Mutating a nanobody against geranylgeranyl pyrophosphate synthase

The target is geranylgeranyl pyrophosphate synthase from Bacillales, possibly a single domain of it: MNNIVEVAIPEWFENDELVALSTIVDKQDAAVGVLLAGDNLDKQRSYLPVVRVYLITLQNGKYEFAKEVSAFSFNSKEEAVRFTTKFSNYSTIELFVDLFKEQINIAI

The starting nanobody, numbered sequentially rather than by an antibody scheme: DVQLQASGGGSVQAGGSLRLSCVASQNVFTFFMLGWYRQVPGSQRERVALIFNGNPQYAGSVEGRFTISRDNAKNSIYLQMNNLKPEDSAVYYCRASDFVIYWGQGTQVTVSS

Predicted starting complex, target first:
Amino acid sequence: MNNIVEVAIPEWFENDELVALSTIVDKQDAAVGVLLAGDNLDKQRSYLPVVRVYLITLQNGKYEFAKEVSAFSFNSKEEAVRFTTKFSNYSTIELFVDLFKEQINIAI
Amino acid sequence: DVQLQASGGGSVQAGGSLRLSCVASQNVFTFFMLGWYRQVPGSQRERVALIFNGNPQYAGSVEGRFTISRDNAKNSIYLQMNNLKPEDSAVYYCRASDFVIYWGQGTQVTVSS
Repeated sequence: MNNIVEVAIPEWFENDELVALSTIVDKQDAAVGVLLAGDNLDKQRSYLPVVRVYLITLQNGKYEFAKEVSAFSFNSKEEAVRFTTKFSNYSTIELFVDLFKEQINIAI
Repeated sequence: DVQLQASGGGSVQAGGSLRLSCVASQNVFTFFMLGWYRQVPGSQRERVALIFNGNPQYAGSVEGRFTISRDNAKNSIYLQMNNLKPEDSAVYYCRASDFVIYWGQGTQVTVSS
């Protein structure tokens, strides 16, 4: 698993008080990857903890943020951490497949 | 609770160097992001340098002059600042994050022309 990738962190990411939790890059398609970000994991805001999923793309030797592709709310930081840990070693394709399945499960 | 203690600020003349240190209360390799930020009164805090996934990145105004690093044996993050300019004068803060964000208290850097 190639978890050592260079990612340009935009200033809006830090201004929005997001934390970068993990990056996932597919060895078979290194042009794209995923960054998982935590939002409000310590419950300082009125909304639930969120894990946000960003598509990142390789630009001039460095991954850059392309867009937010999904977001998941959790009842606690511990649940958000378990979610993030579960997917930390997946390829980008495996992650998208599991996120699609998790959208169905999260509705429960 | 994570504690960050920044030090190493001071007064220097333009062209001089300073090394800022930030000592953490836990192993610095347990953080996902590590960084140095600075603030001039009346302005927002701005990024100077950060490490993510072991890779440093810098604000354009300091690239080539400043180097961020870490030392696990000393639980420390450093900012080596070379060829200092008066516009580098600010309060410098270290920042670390895992699942939450932690800030150190500031250390003043003053560069006279």

Every structure and binding effect described here is computed, not measured.

Step 1. Problem: With the starting nanobody as the template, what is the effect of three mutations together: F to Y at position 32, S to Y at 97 and D to P at 98? Solution: Predicted binding suffers badly, and all three are dropped. In the template, F32 in CDR1 rests against the target's L21. In CDR3, S97 meets the target's V19, while D98 only grazes V19 and L21. The variant has no reliable pose. Crowding along this target strand or a kink from proline could be responsible, but no single mutation can be blamed.

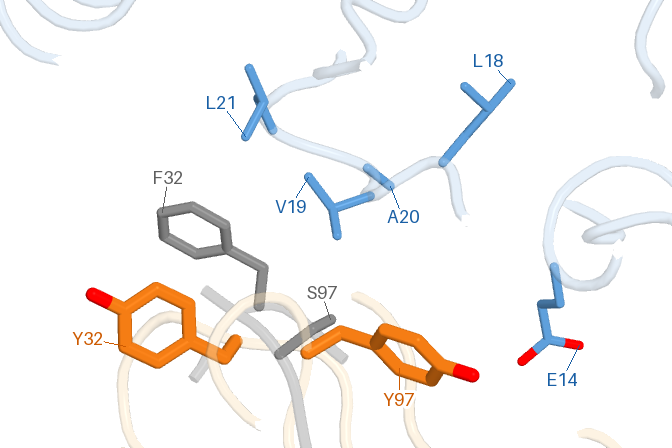
The mutations to Y at 32 and 97, overlaid on the template's pose near target V19, A20 and L21, with old side chains gray, new ones orange and target residues blue. Each close-up shows one of several predicted models, with close polar atoms joined by dashes; the description keeps to bonds found in a majority of the models.

Step 2. Problem: Does I to L at position 101 make the nanobody stick better? Solution: No, it makes predicted binding worse, so I101 stays. This CDR3 residue lies against the target's E17 and V19, and with leucine the complex cannot be placed with confidence. The two side chains are equal in size and similarly greasy, which suggests that the position of the branch matters.

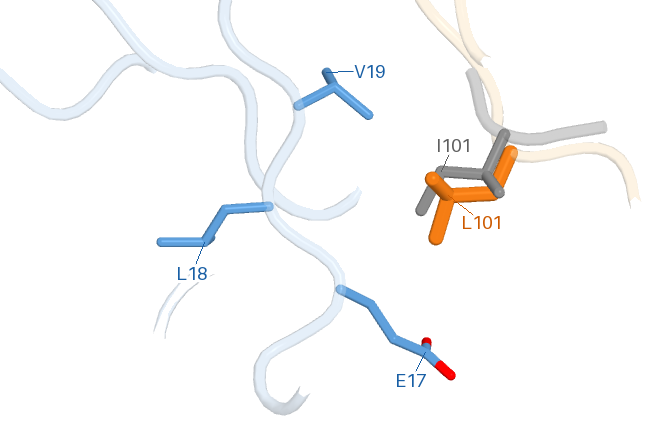
I to L at position 101, beside target E17, L18 and V19.

Step 3. Problem: Would R to W at position 95 give the target a stronger partner? Solution: No, a much weaker one is predicted, and the template is unchanged. R95 in CDR3 forms a salt bridge with E14, on a target helix. Tryptophan is bulky and uncharged, so it cannot supply that pairing, and the variant finds no dependable pose.

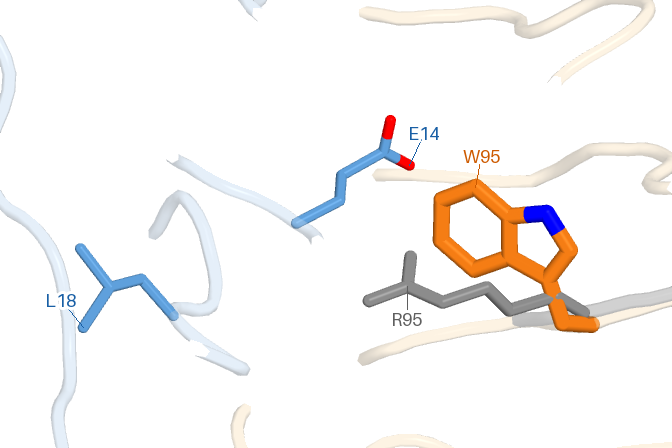
R to W at position 95, overlaid on the template's pose near target E14 and L18.

Step 4. Problem: How does R to N at position 95 affect binding? Solution: Computed binding suffers heavily, and R95 stays. Asparagine is small and polar, yet it too leaves the pose uncertain. Bulk alone therefore seems an unlikely explanation at this position, since both replacements give up the positive charge facing the target's E14.

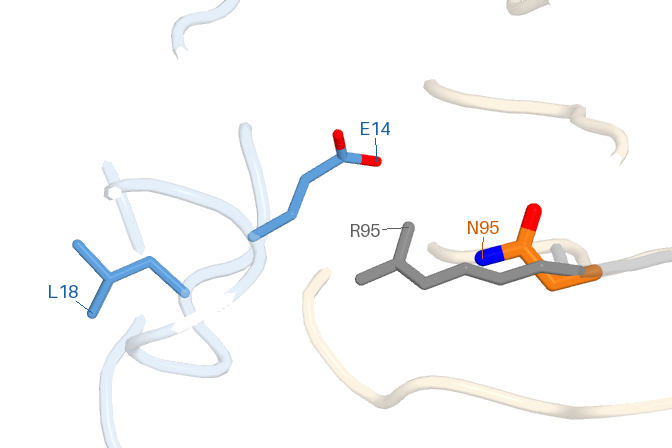
R to N at position 95, overlaid on the template's pose near target E14 and L18.

Step 5. Problem: Does Q to Y at position 57 tighten the nanobody's hold? Solution: No, predicted binding is far worse, and the mutation is discarded. Q57 in CDR2 sits against the target's A8 and hydrogen bonds to the backbone of I9. No trustworthy pose emerges with tyrosine. A slim, flexible amide probably reaches this loop's backbone in a way that a rigid ring cannot.

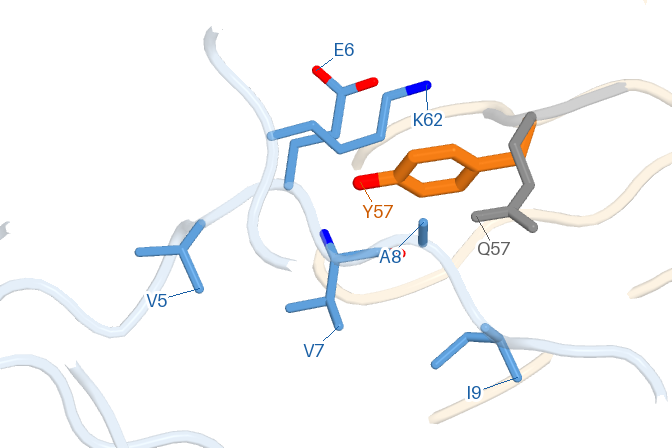
Q to Y at position 57, overlaid on the template's pose near target V7, A8 and I9.

Step 6. Problem: Does S to L at position 97 make for a stronger partner than the template? Solution: No, the modelled partner is far weaker, so serine remains. S97 touches the target's V19, which might seem a natural neighbour for leucine, but the variant has no credible pose. There may be room for only a small side chain, an idea that also fits the tyrosine in step 1.

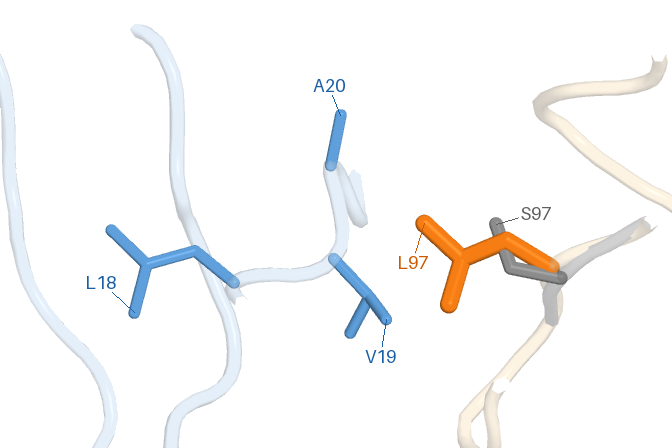
S to L at position 97, overlaid on the template's pose near target L18, V19 and A20.

Step 7. Problem: What does F to Y at position 99 do to binding? Solution: Predicted binding improves greatly, and this variant becomes the template. Both rings at this CDR3 position nestle against the target's hydrophobic L21, L41 and V81, and the added hydroxyl shows no hydrogen bond of its own. Elsewhere, the nanobody's framework residue R47 gains one to the backbone of target P10. These modest changes do not really account for so large a gain.

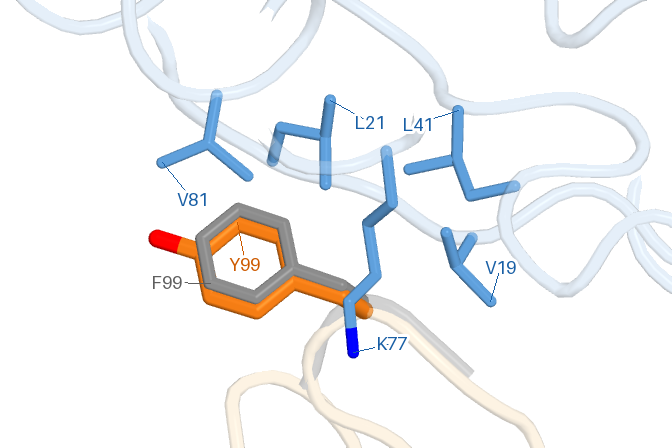
F to Y at position 99, among target L21, L41, K77 and V81.

Step 8. Problem: Does R to T at position 95 help the new template stick? Solution: No, it makes predicted binding much worse, and arginine is kept. Threonine is short and neutral, with no way to make the salt bridge to the target's E14, and the pose is again unresolved. Three quite different substitutes now point to a need for arginine's charge and reach.

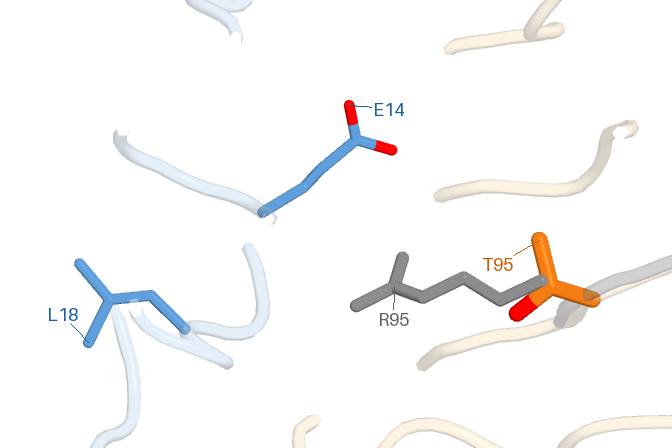
R to T at position 95, overlaid on the template's pose near target E14 and L18.

Step 9. Problem: Would V to L at position 100 give the target a stronger partner? Solution: No, a roughly equivalent one is predicted, so the template keeps valine. V100 in CDR3 contacts the target's D42, and the longer leucine reaches L41 as well. That extra hydrophobic contact brings no clear benefit, perhaps because it lies at the edge of the interface.

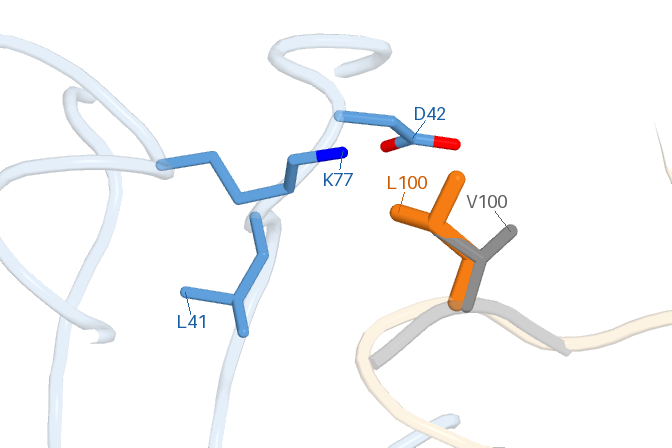
V to L at position 100, near target L41, D42 and K77.

Step 10. Problem: What is the effect of D to N at position 98? Solution: Computed binding is essentially unaltered, and the mutation is not carried forward. Either side chain merely brushes the target's V19 and L21, so removing the negative charge probably changes little that the target encounters. The nanobody's N53 picks up a hydrogen bond to target T23, with no evident payoff.

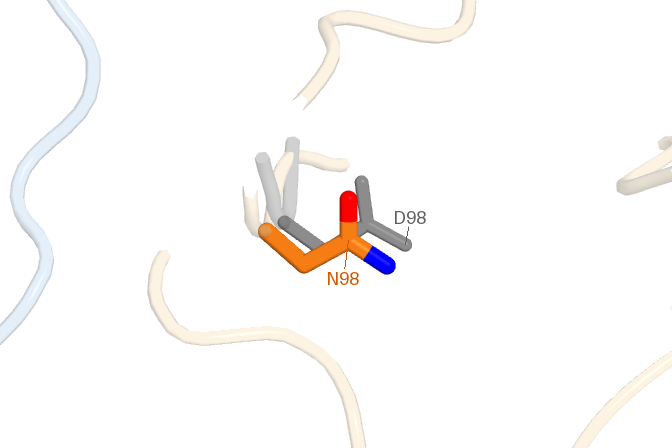
D to N at position 98, with no target residue near enough to be drawn.

Step 11. Problem: Does L to K at position 50 make the nanobody stick better? Solution: No, predicted binding falls sharply, and L50 stays. This CDR2 leucine makes a hydrophobic contact with the target's I9, and the lysine variant cannot be posed reliably. The likely cost is burying a charge against a greasy side chain.

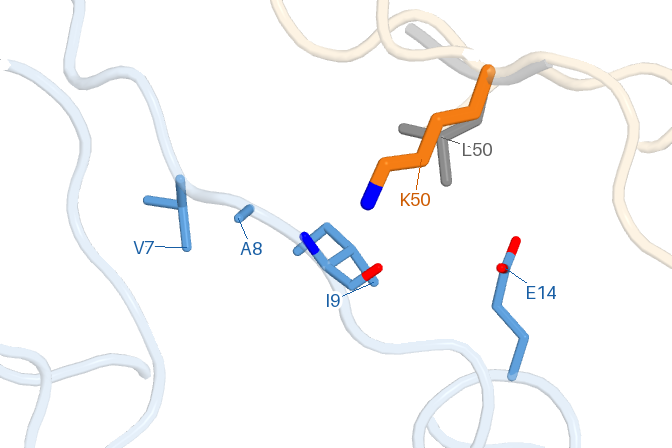
L to K at position 50, overlaid on the template's pose near target I9 and E14.

Step 12. Problem: Does F to R at position 32 offer the target a stronger partner? Solution: Yes, a stronger one is predicted, and R32 joins Y99 in the template. Phenylalanine simply leans on the target's L21. Arginine keeps that contact, adds A20 and hydrogen bonds to the L21 backbone. Its long stem and polar tip plausibly suit a strand that offers both greasy side chains and free backbone groups. Other nanobody residues shift too: M33 trades target I9 for F13, R95 settles against E14, F52 leaves T23, and N53 loses its bond to the V5 backbone.

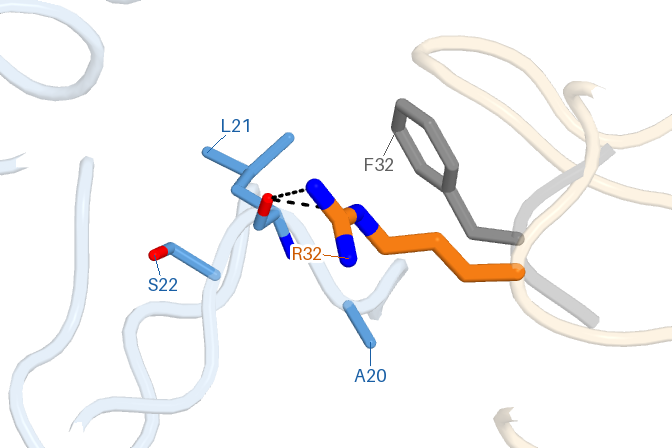
F to R at position 32, beside target A20, L21 and S22.

Step 13. Problem: How does binding respond to F to L at position 52, R to Q at 95 and I to V at 101, made together? Solution: It suffers severely in the prediction, and none is kept. In the template, F52 in CDR2 touches the target's V7, I9, A20 and L35, R95 pairs with E14, and I101 meets E17 and V19. The variant, which has no convincing pose, shrinks two hydrophobic side chains and removes a charge. Earlier steps make the loss of R95 a suspect, but the three effects cannot be separated.

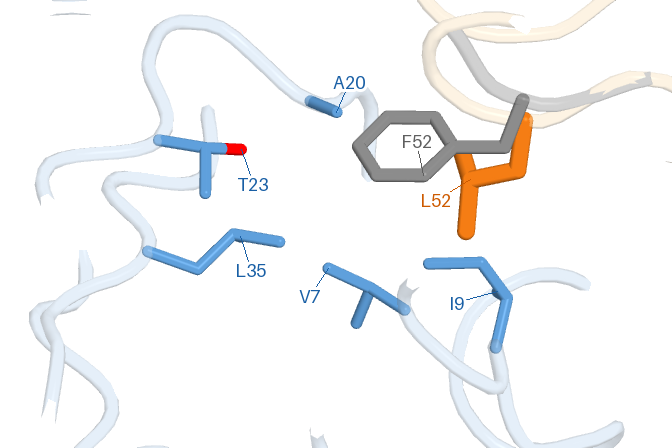
F to L at position 52, overlaid on the template's pose among target V7, I9, A20 and L35.

Step 14. Problem: Does F to W at position 52 improve the nanobody's grip? Solution: No, modelled binding is far worse, so F52 remains. Tryptophan still touches the target's I9 and A20 but loses V7 and L35. The nanobody's Q57 also loses a hydrogen bond to the target's V7 backbone, while M33 gains contact with V19. The larger ring apparently cannot sit in this hydrophobic patch as phenylalanine does.

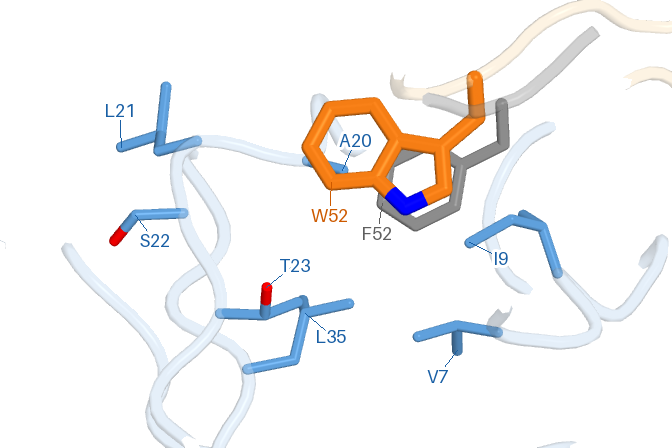
F to W at position 52, near target V7, I9, A20 and L35.

Step 15. Problem: Would Y to L at position 99 make a stronger partner than the template? Solution: No, the predicted partner is about equivalent, and Y99 is retained. Leucine keeps the target's L41 and V81 and exchanges L21 for K77. Neither a ring nor a hydroxyl seems essential here, and the contacts leave it unexplained why tyrosine did so much better than phenylalanine.

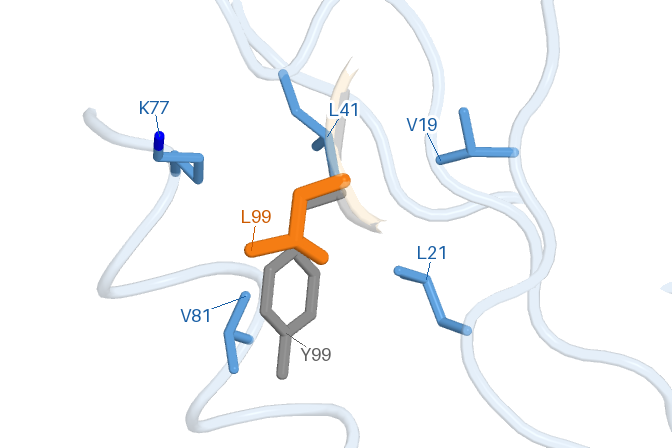
Y to L at position 99, among target L21, L41, K77 and V81.

Step 16. Problem: What is the combined effect of F to S at position 29, P to A at 56 and V to G at 100? Solution: Predicted binding improves, and all three are carried forward. Position 29 in CDR1 and position 56 in CDR2 have no steady target contact before or after. Position 100 only skims the target's V19 and D42, as either valine or glycine. Elsewhere, M33 regains target I9, R47 adds a backbone hydrogen bond with E11, and N53 recovers its bond to the V5 backbone, though Q57 loses its bond to the V7 backbone. The nanobody's loops may be settling differently, but no one mutation can take the credit.

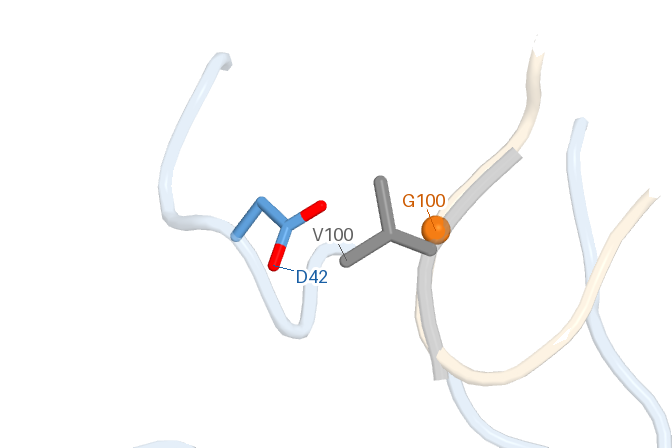
V to G at position 100, near target D42.

The best design overall carries S29, R32, A56, Y99 and G100. It has a confidently modelled interface and is predicted to bind far better than the starting nanobody.

Its sequence is: DVQLQASGGGSVQAGGSLRLSCVASQNVSTFRMLGWYRQVPGSQRERVALIFNGNAQYAGSVEGRFTISRDNAKNSIYLQMNNLKPEDSAVYYCRASDYGIYWGQGTQVTVSS

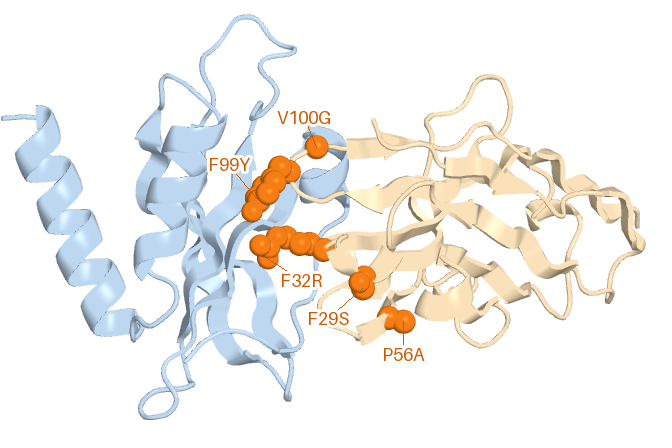
The final complex, with the target pale blue, the nanobody pale orange and the side chains that differ from the start as orange spheres.

What does this target want from a binder? The predictions favor a positive, hydrogen-bonding cluster around its E14, supplied by the nanobody's R95, R47 and Y37. They favor hydrophobic cover for its I9 from M33, L50 and F52, with phenylalanine also reaching V7, A20 and L35. Its backbone offers further anchors: Q57 and R47 bond to I9, N53 to V5, and R32 to A20 and L21. Of these nanobody residues, M33, Y37, R47 and N53 were never varied, so their roles rest on modelled contacts alone.

In CDR3, the predictions favor tyrosine or leucine at 99 against the target's L41 and V81, isoleucine at 101 against E17 and V19, and a small residue at 97. Position 100 looks tolerant, and 98 accepts asparagine. The changes they argue against are any loss of R95, lysine at 50, tryptophan at 52, tyrosine at 57, bulk at 97 and leucine at 101.